# Edits to a nanobody against a bacterial endonuclease domain-containing protein

Target, an endonuclease domain-containing protein from bacteria: MTPAEKLLWQEVRANKLGVRFRRQQIIAGFIVDFYCHKAALVVEVDGDIHDLQPEEDARREKVLSALGLRIVRFRNDEVVRNLSAVVRRIRKPVS

Starting nanobody (VHH), numbered sequentially along the chain: EVQLVESGGGVVQPGGSLRLSCAASGFTLSRYAMYWYRQAAGIERELIASIYRDGDTDYVDSVKGRFTISRDNSENTMYLQMNSLRAEDTGLYYCAKPKSYFPNVISYSPDRNYWGQGTLVTVSS

All structures and changes in binding described here were predicted by computation, and none was checked by measurement.

## R112L

The first variant carried R112L in the binder's CDR3, and its predicted affinity was lower than that of the starting design. R112 had formed salt bridges with target D46 and D57 while resting against target R73, despite their like charges. The variant could not be placed reliably on the target, but leucine has no charge to offer the aspartates, so the loss of ion pairing was a likely cause. The starting design was kept.

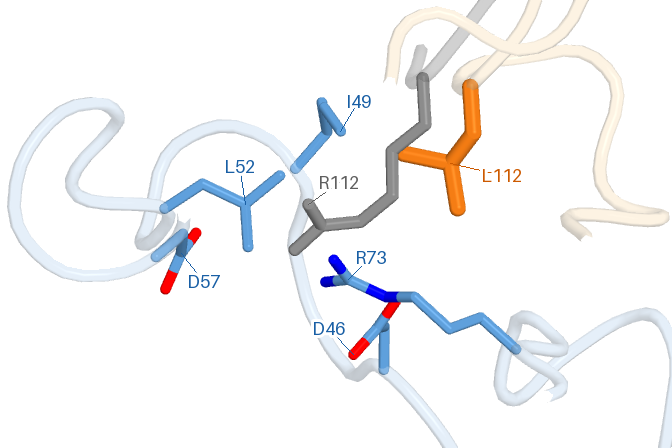
The R112L edit, with the old side chain in gray, the new one in orange and target D46, I49, L52, D57 and R73 in blue. Dashes in these pictures mark polar contacts in a single prediction; the discussion ignores those that don't recur across predictions.

## S100A+R112N

Together, the CDR3 edits S100A+R112N were predicted to impair binding relative to the starting design. Binder S100 had donated a hydrogen bond to E61 on a target helix, which an alanine side chain cannot do. Asparagine at 112 was polar but lacked arginine's reach and charge. Either loss could have mattered, and no dependable model of the complex emerged to show the new contacts. Neither edit was retained.

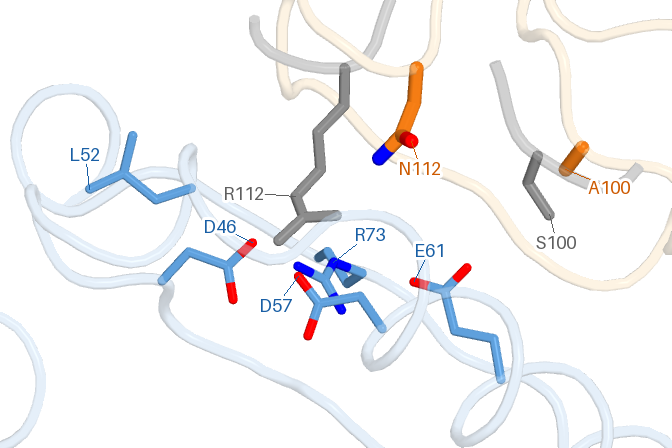
S100A+R112N, shown with target D46, L52, D57, E61 and R73.

## S107Y

S107Y, also in CDR3, was predicted to destabilize the starting complex and was dropped. The serine had only grazed target R73, but its neighbors, binder I106 and Y108, made backbone hydrogen bonds with a target strand. A bulky ring may have been hard to fit beside this pairing, although the variant's binding geometry was too uncertain to confirm that.

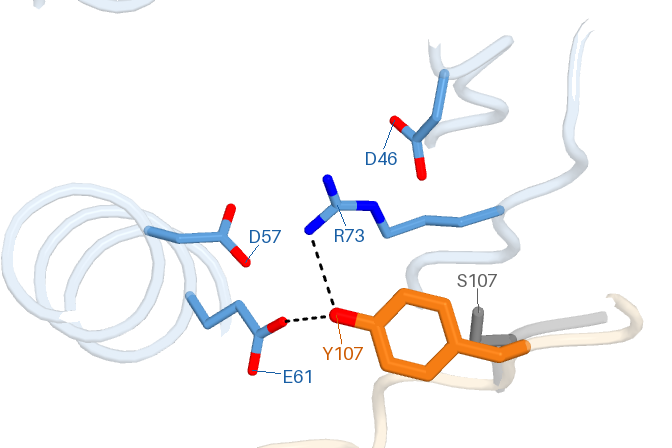
S107Y, shown with target D46, D57, E61 and R73.

## S100H+S107E

With S100H+S107E, predicted affinity was lower than for the starting design, which stayed in place. Histidine put a ring where a small hydroxyl had bonded to target E61. Glutamate at 107 could in principle have paired with target R73, but the variant had no well-defined bound position, and the effects of the two edits could not be separated.

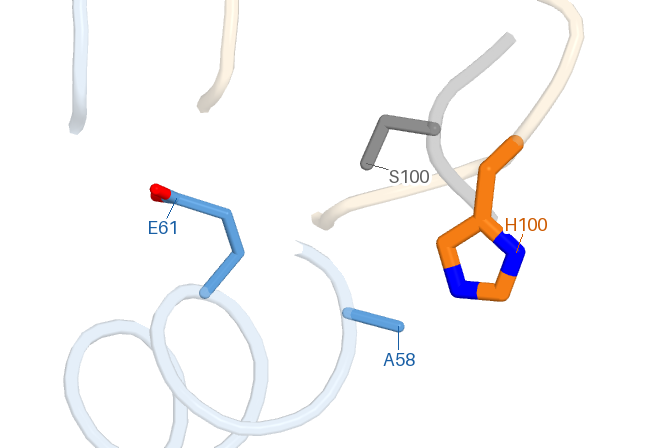
The S100H edit beside target A58 and E61.

## S107Y+R112Y

The double tyrosine variant S107Y+R112Y was predicted to impair binding and did not replace the starting design. It combined an edit that had been unfavorable alone with removal of the charge that paired with target D46 and D57. Where the rings would settle remained unclear, as did each one's share of the loss.

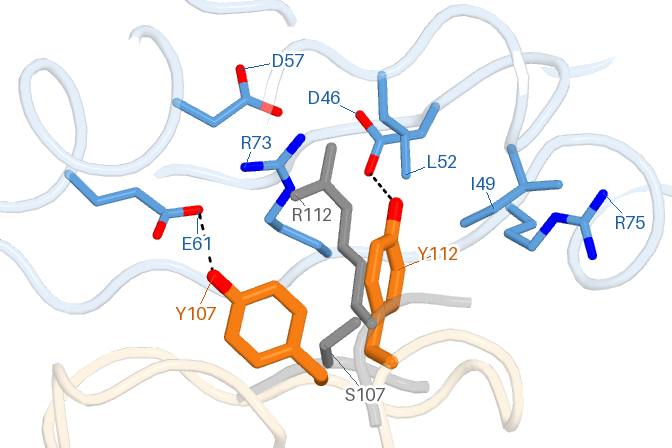
S107Y+R112Y among target D46, I49, L52, D57, E61, R73 and R75.

## S107P

Predicted affinity fell below that of the starting design with S107P, and the edit was discarded. Serine's own contact with target R73 was marginal, so a backbone effect was plausible: proline restricts the chain and may have distorted the stretch that paired with the target strand. No trustworthy bound arrangement was available to test this idea.

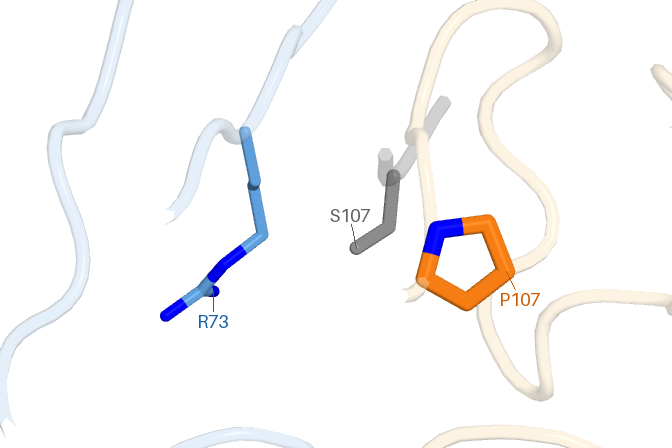
S107P near target R73, with the variant superimposed on the earlier design's bound position.

## S109N

The CDR3 edit S109N was predicted to stabilize the complex greatly compared with the starting design. Serine had lain against target R75 and hydrogen-bonded to its backbone. Asparagine still lay against R75 but bonded to target D46 instead, suggesting that the longer amide side chain reached a more favorable partner. Elsewhere, binder K64 lost its close approach to the similarly charged target R88, which may also have helped. This variant became the best design so far.

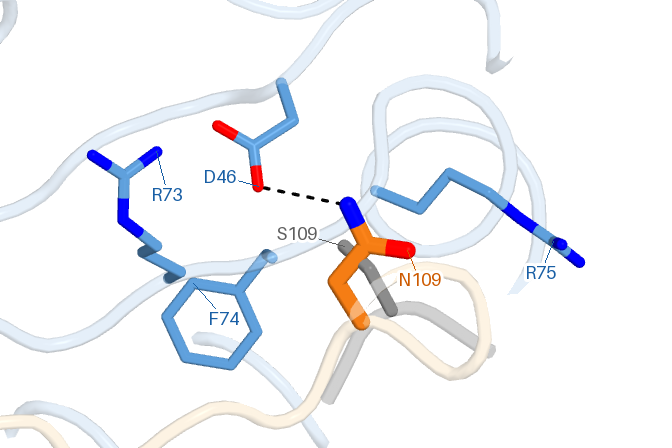
S109N, shown with target D46, R73, F74 and R75.

## S100A+S107M

Added to the S109N design, S100A+S107M gave a much lower predicted affinity. Methionine packed against target R73, but alanine lost the hydrogen bond to target E61 and hardly reached that residue. The loop's other contacts shifted too: binder Y101 settled against target P54, D57 and A58, while binder F102 lost its packing, and N104 its hydrogen bond, with target S65.

The added packing apparently did not compensate, nor did the easing of a like-charge approach between binder E44 and target D77. Neither edit could be blamed individually, and both were left behind.

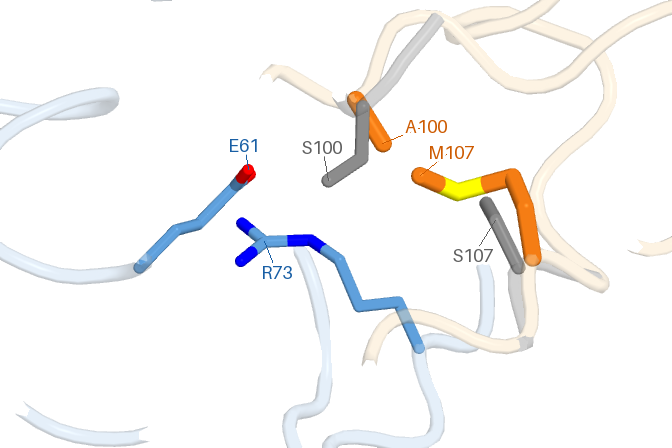
S100A+S107M, shown with target E61 and R73.

## D111G

D111G in CDR3 was predicted to impair binding relative to the S109N design. The aspartate had formed a salt bridge with target R75 and leaned on target I49, whereas glycine made no lasting contact. Losing those interactions, perhaps along with some loop rigidity, probably explained the result. D111 was kept.

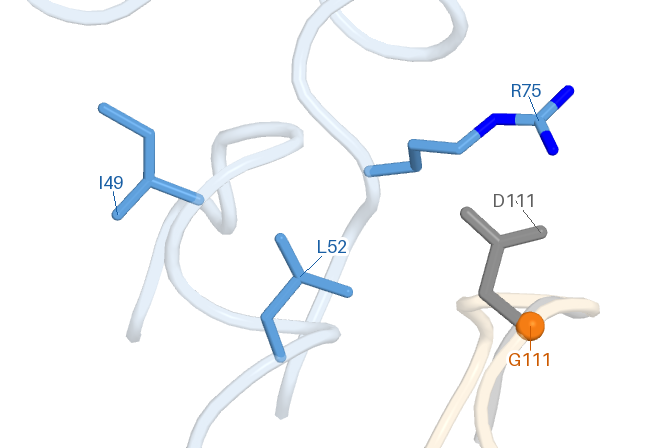
D111G beside target I49, L52 and R75.

## Y52F+Y101D

Predicted affinity was higher when Y52F+Y101D, in CDR2 and CDR3 respectively, was added to the S109N design. The contacts did not explain the gain. Binder residue 52 only brushed target K92 with or without its hydroxyl, and neither tyrosine nor aspartate at 101 engaged the target steadily. Since the edits were never tried separately, the credit belonged to the pair, and both joined S109N in the best design so far.

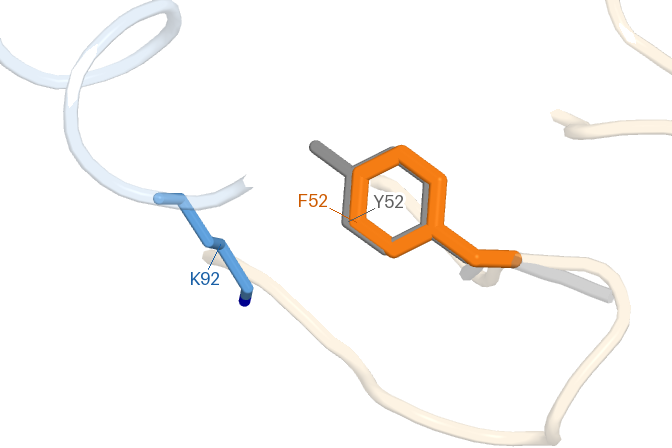
The Y52F edit near target K92.

## Y108I

Y108I, in CDR3, was predicted to destabilize the complex severely compared with the best design so far. Tyrosine had lain across target V72 and F74 on the strand and R89 on a helix. Isoleucine preserved the backbone hydrogen bonding to target R73 and still met F74 and R89, but no longer V72. A short, branched side chain seemed unable to cover this surface as the flat ring had. A new salt bridge between binder D58 and target R89 did not make up the difference, and Y108 stayed.

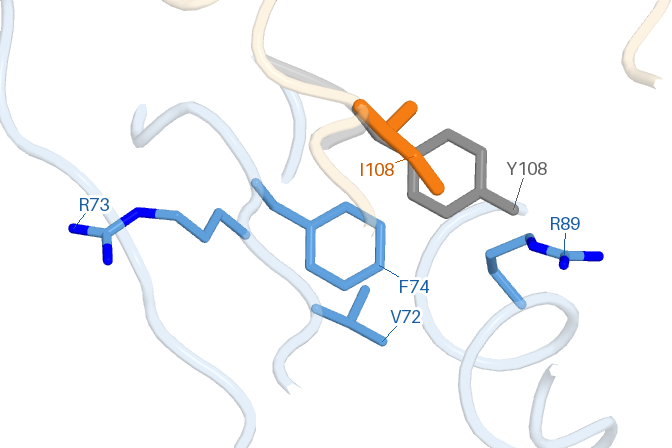
Y108I, shown with target V72, R73, F74 and R89.

## D56E

The CDR2 edit D56E left predicted affinity about level with the best design so far. Aspartate had formed a salt bridge with target K92 in that design, while the longer glutamate made only glancing contact. This ion pair therefore seemed to contribute little, as is common where water competes for charged groups. The edit was not carried forward.

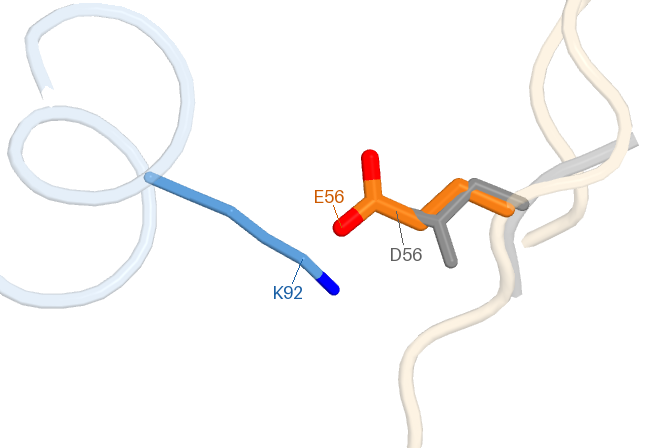
D56E beside target K92.

## R112Y

On its own, R112Y lowered predicted affinity relative to the best design so far. Tyrosine packed against target L52 and R73 and hydrogen-bonded to target D57 and R73, and it removed the like-charge pairing with R73. However, the salt bridges to target D46 and D57 were gone. Neutral contacts appeared to be a poor exchange for a positive charge at this acidic site, in keeping with the leucine and asparagine variants. Arginine was retained.

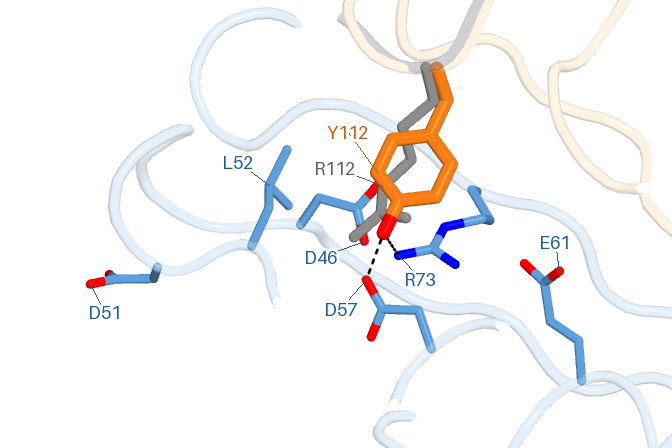
R112Y among target D46, D51, L52, D57, E61 and R73.

## N113L

N113L, near the end of CDR3, was predicted to improve binding over the best design so far. Neither side chain made a persistent contact with the target, so the effect was probably indirect. Binder I106 gained packing against target V72, while framework residue E44 lost both a salt bridge with target R75 and an unfavorable approach to target D77. Leucine may have altered how the loop was seated. The best design so far now carried Y52F+Y101D+S109N+N113L.

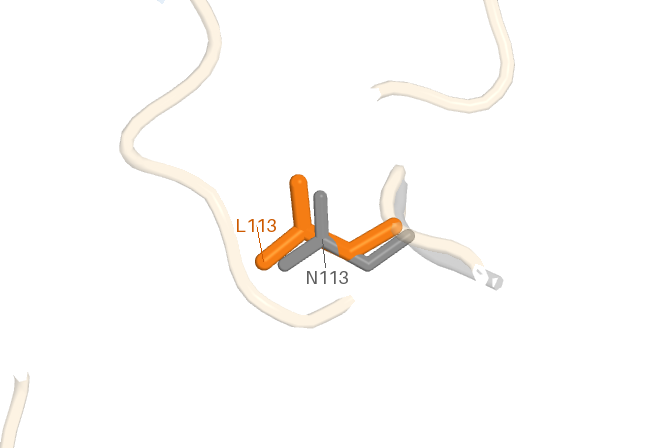
The N113L edit, with no target residue near enough to be drawn.

## Y108N

In the design carrying N113L, Y108N made predicted affinity much lower. Asparagine kept the backbone pairing with target R73, touched target F74 and hydrogen-bonded to target R89, but the packing against V72 and R89 disappeared. Binder E44 also came close to target D77 again. As with isoleucine, an intact backbone interaction seemed insufficient without a broad side chain over the adjoining surface, and the edit was rejected.

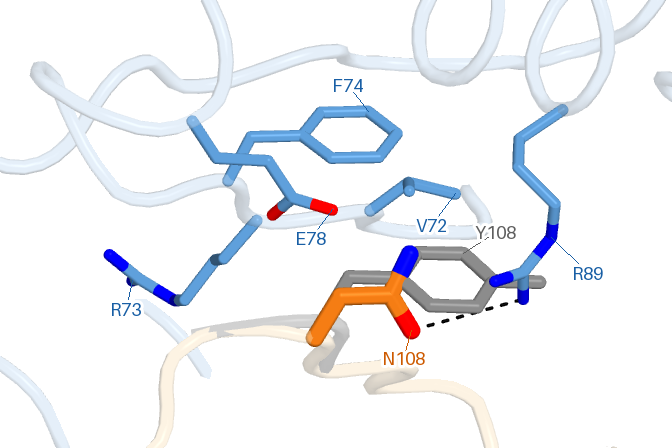
Y108N, shown with target V72, R73, F74, E78 and R89.

## Y108R

Y108R was predicted to impair binding sharply against the same design, which remained the best so far. Arginine contacted target F74 and formed a salt bridge with target E78, but gave up the packing on V72 and R89 and the backbone pairing with R73. Binder T57 also lost its backbone hydrogen bond to target K92.

New contacts from binder F52 and D56 to target R89, and from binder S107 to target R73, did not offset these losses. Every replacement of Y108 had lost V72, which suggested that spanning the whole patch was the tyrosine's particular contribution.

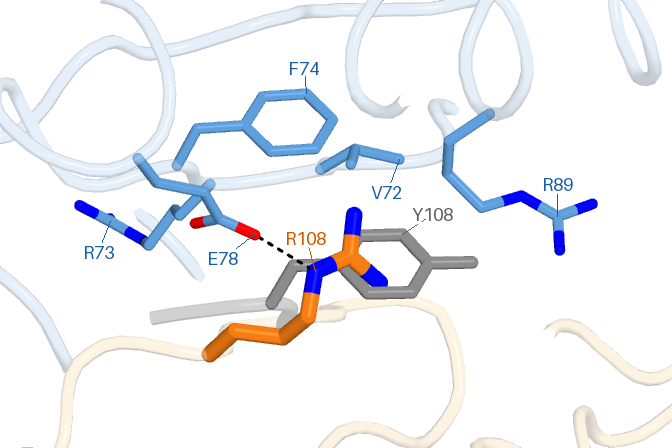
Y108R among target V72, R73, F74, E78 and R89.

## D58G+N109R

The combination D58G+N109R, in CDR2 and CDR3, was predicted to destabilize the complex greatly relative to the best design so far. Glycine removed the carboxylate that had bridged to target R88 and K92. Arginine replaced the amide bonded to target D46 and brought a positive charge to a position beside target R75. Either could have been costly, but the variant's placement was too uncertain to apportion the effect. Neither edit was adopted.

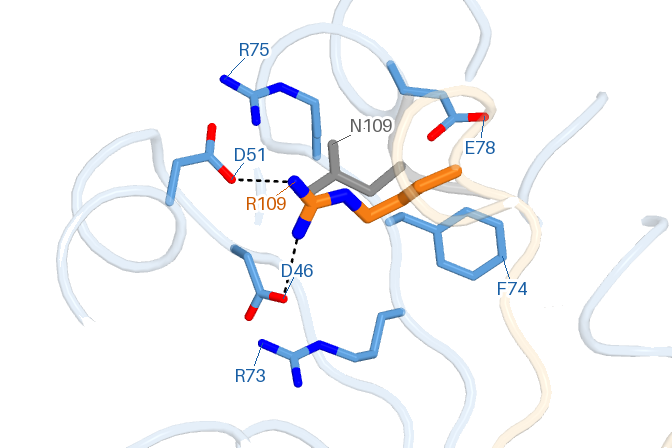
The N109R edit, shown with target D46, D51, R73, F74, R75 and E78.

## Y59K

Predicted binding was essentially unchanged from the best design so far with Y59K in CDR2. In that design the tyrosine only skimmed target R88, and lysine did the same. So slight a contact plausibly left the interface indifferent to the exchange of a ring for a charge. The edit was not kept.

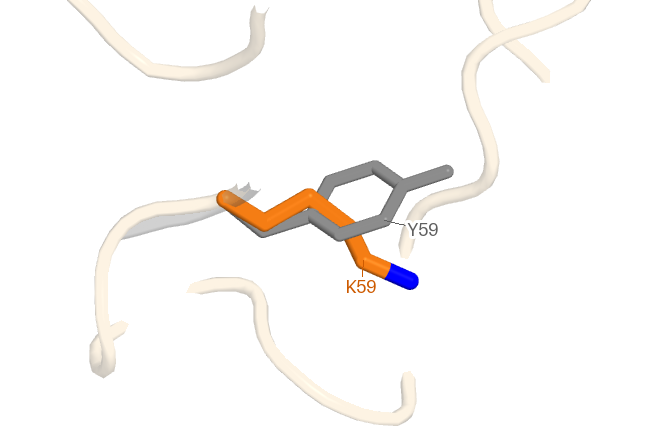
The Y59K edit, with no target residue close enough to appear.

## The final design

The best design overall carried Y52F+Y101D+S109N+N113L. Its predicted affinity was much higher than that of the starting nanobody, and its interface was modelled with confidence.

Final sequence: EVQLVESGGGVVQPGGSLRLSCAASGFTLSRYAMYWYRQAAGIERELIASIFRDGDTDYVDSVKGRFTISRDNSENTMYLQMNSLRAEDTGLYYCAKPKSDFPNVISYNPDRLYWGQGTLVTVSS

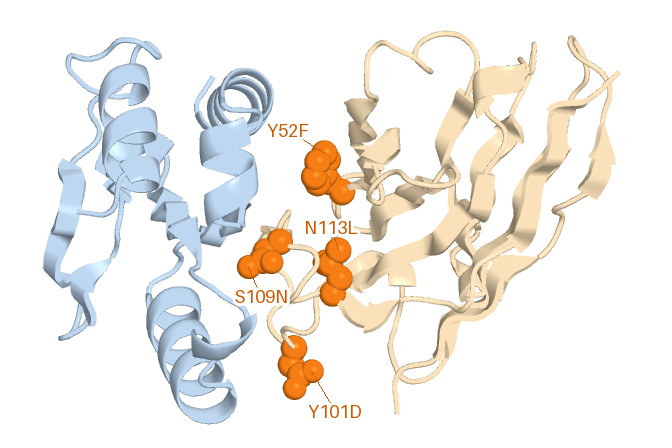
The whole final complex, with the target in pale blue, the binder in pale orange and the side chains of Y52F+Y101D+S109N+N113L as orange spheres.

## What this target wants from a binder

The predictions favored a CDR3 running along the target strand, with the backbones of binder N104, I106 and Y108 paired to target I71 and R73. Position 108 appeared to need a broad aromatic side chain covering target V72, F74 and R89. Just beyond it, the preferred residues were asparagine at 109 to bond with target D46, an acid at 111 to pair with target R75, and arginine at 112 to bridge target D46 and D57.

On the target helix bearing E61 and S65, the favored design kept hydrogen bonds from binder S100 and N104 and packing from F102. In CDR2, it kept D58 opposite target R88 and K92. These preferences were less certain, since S100 and D58 were edited only in combinations, and F102 and N104 not at all. N113L and the pair Y52F+Y101D were favored without steady contacts of their own, while D56E and Y59K made little difference.

The predictions argued against removing the charge at binder 111 or 112, exchanging the ring at 108 for a branched, small polar or basic side chain, and putting tyrosine or proline in place of the small S107. Newly gained contacts were a poor guide to predicted affinity when they came at the expense of the established CDR3 interactions.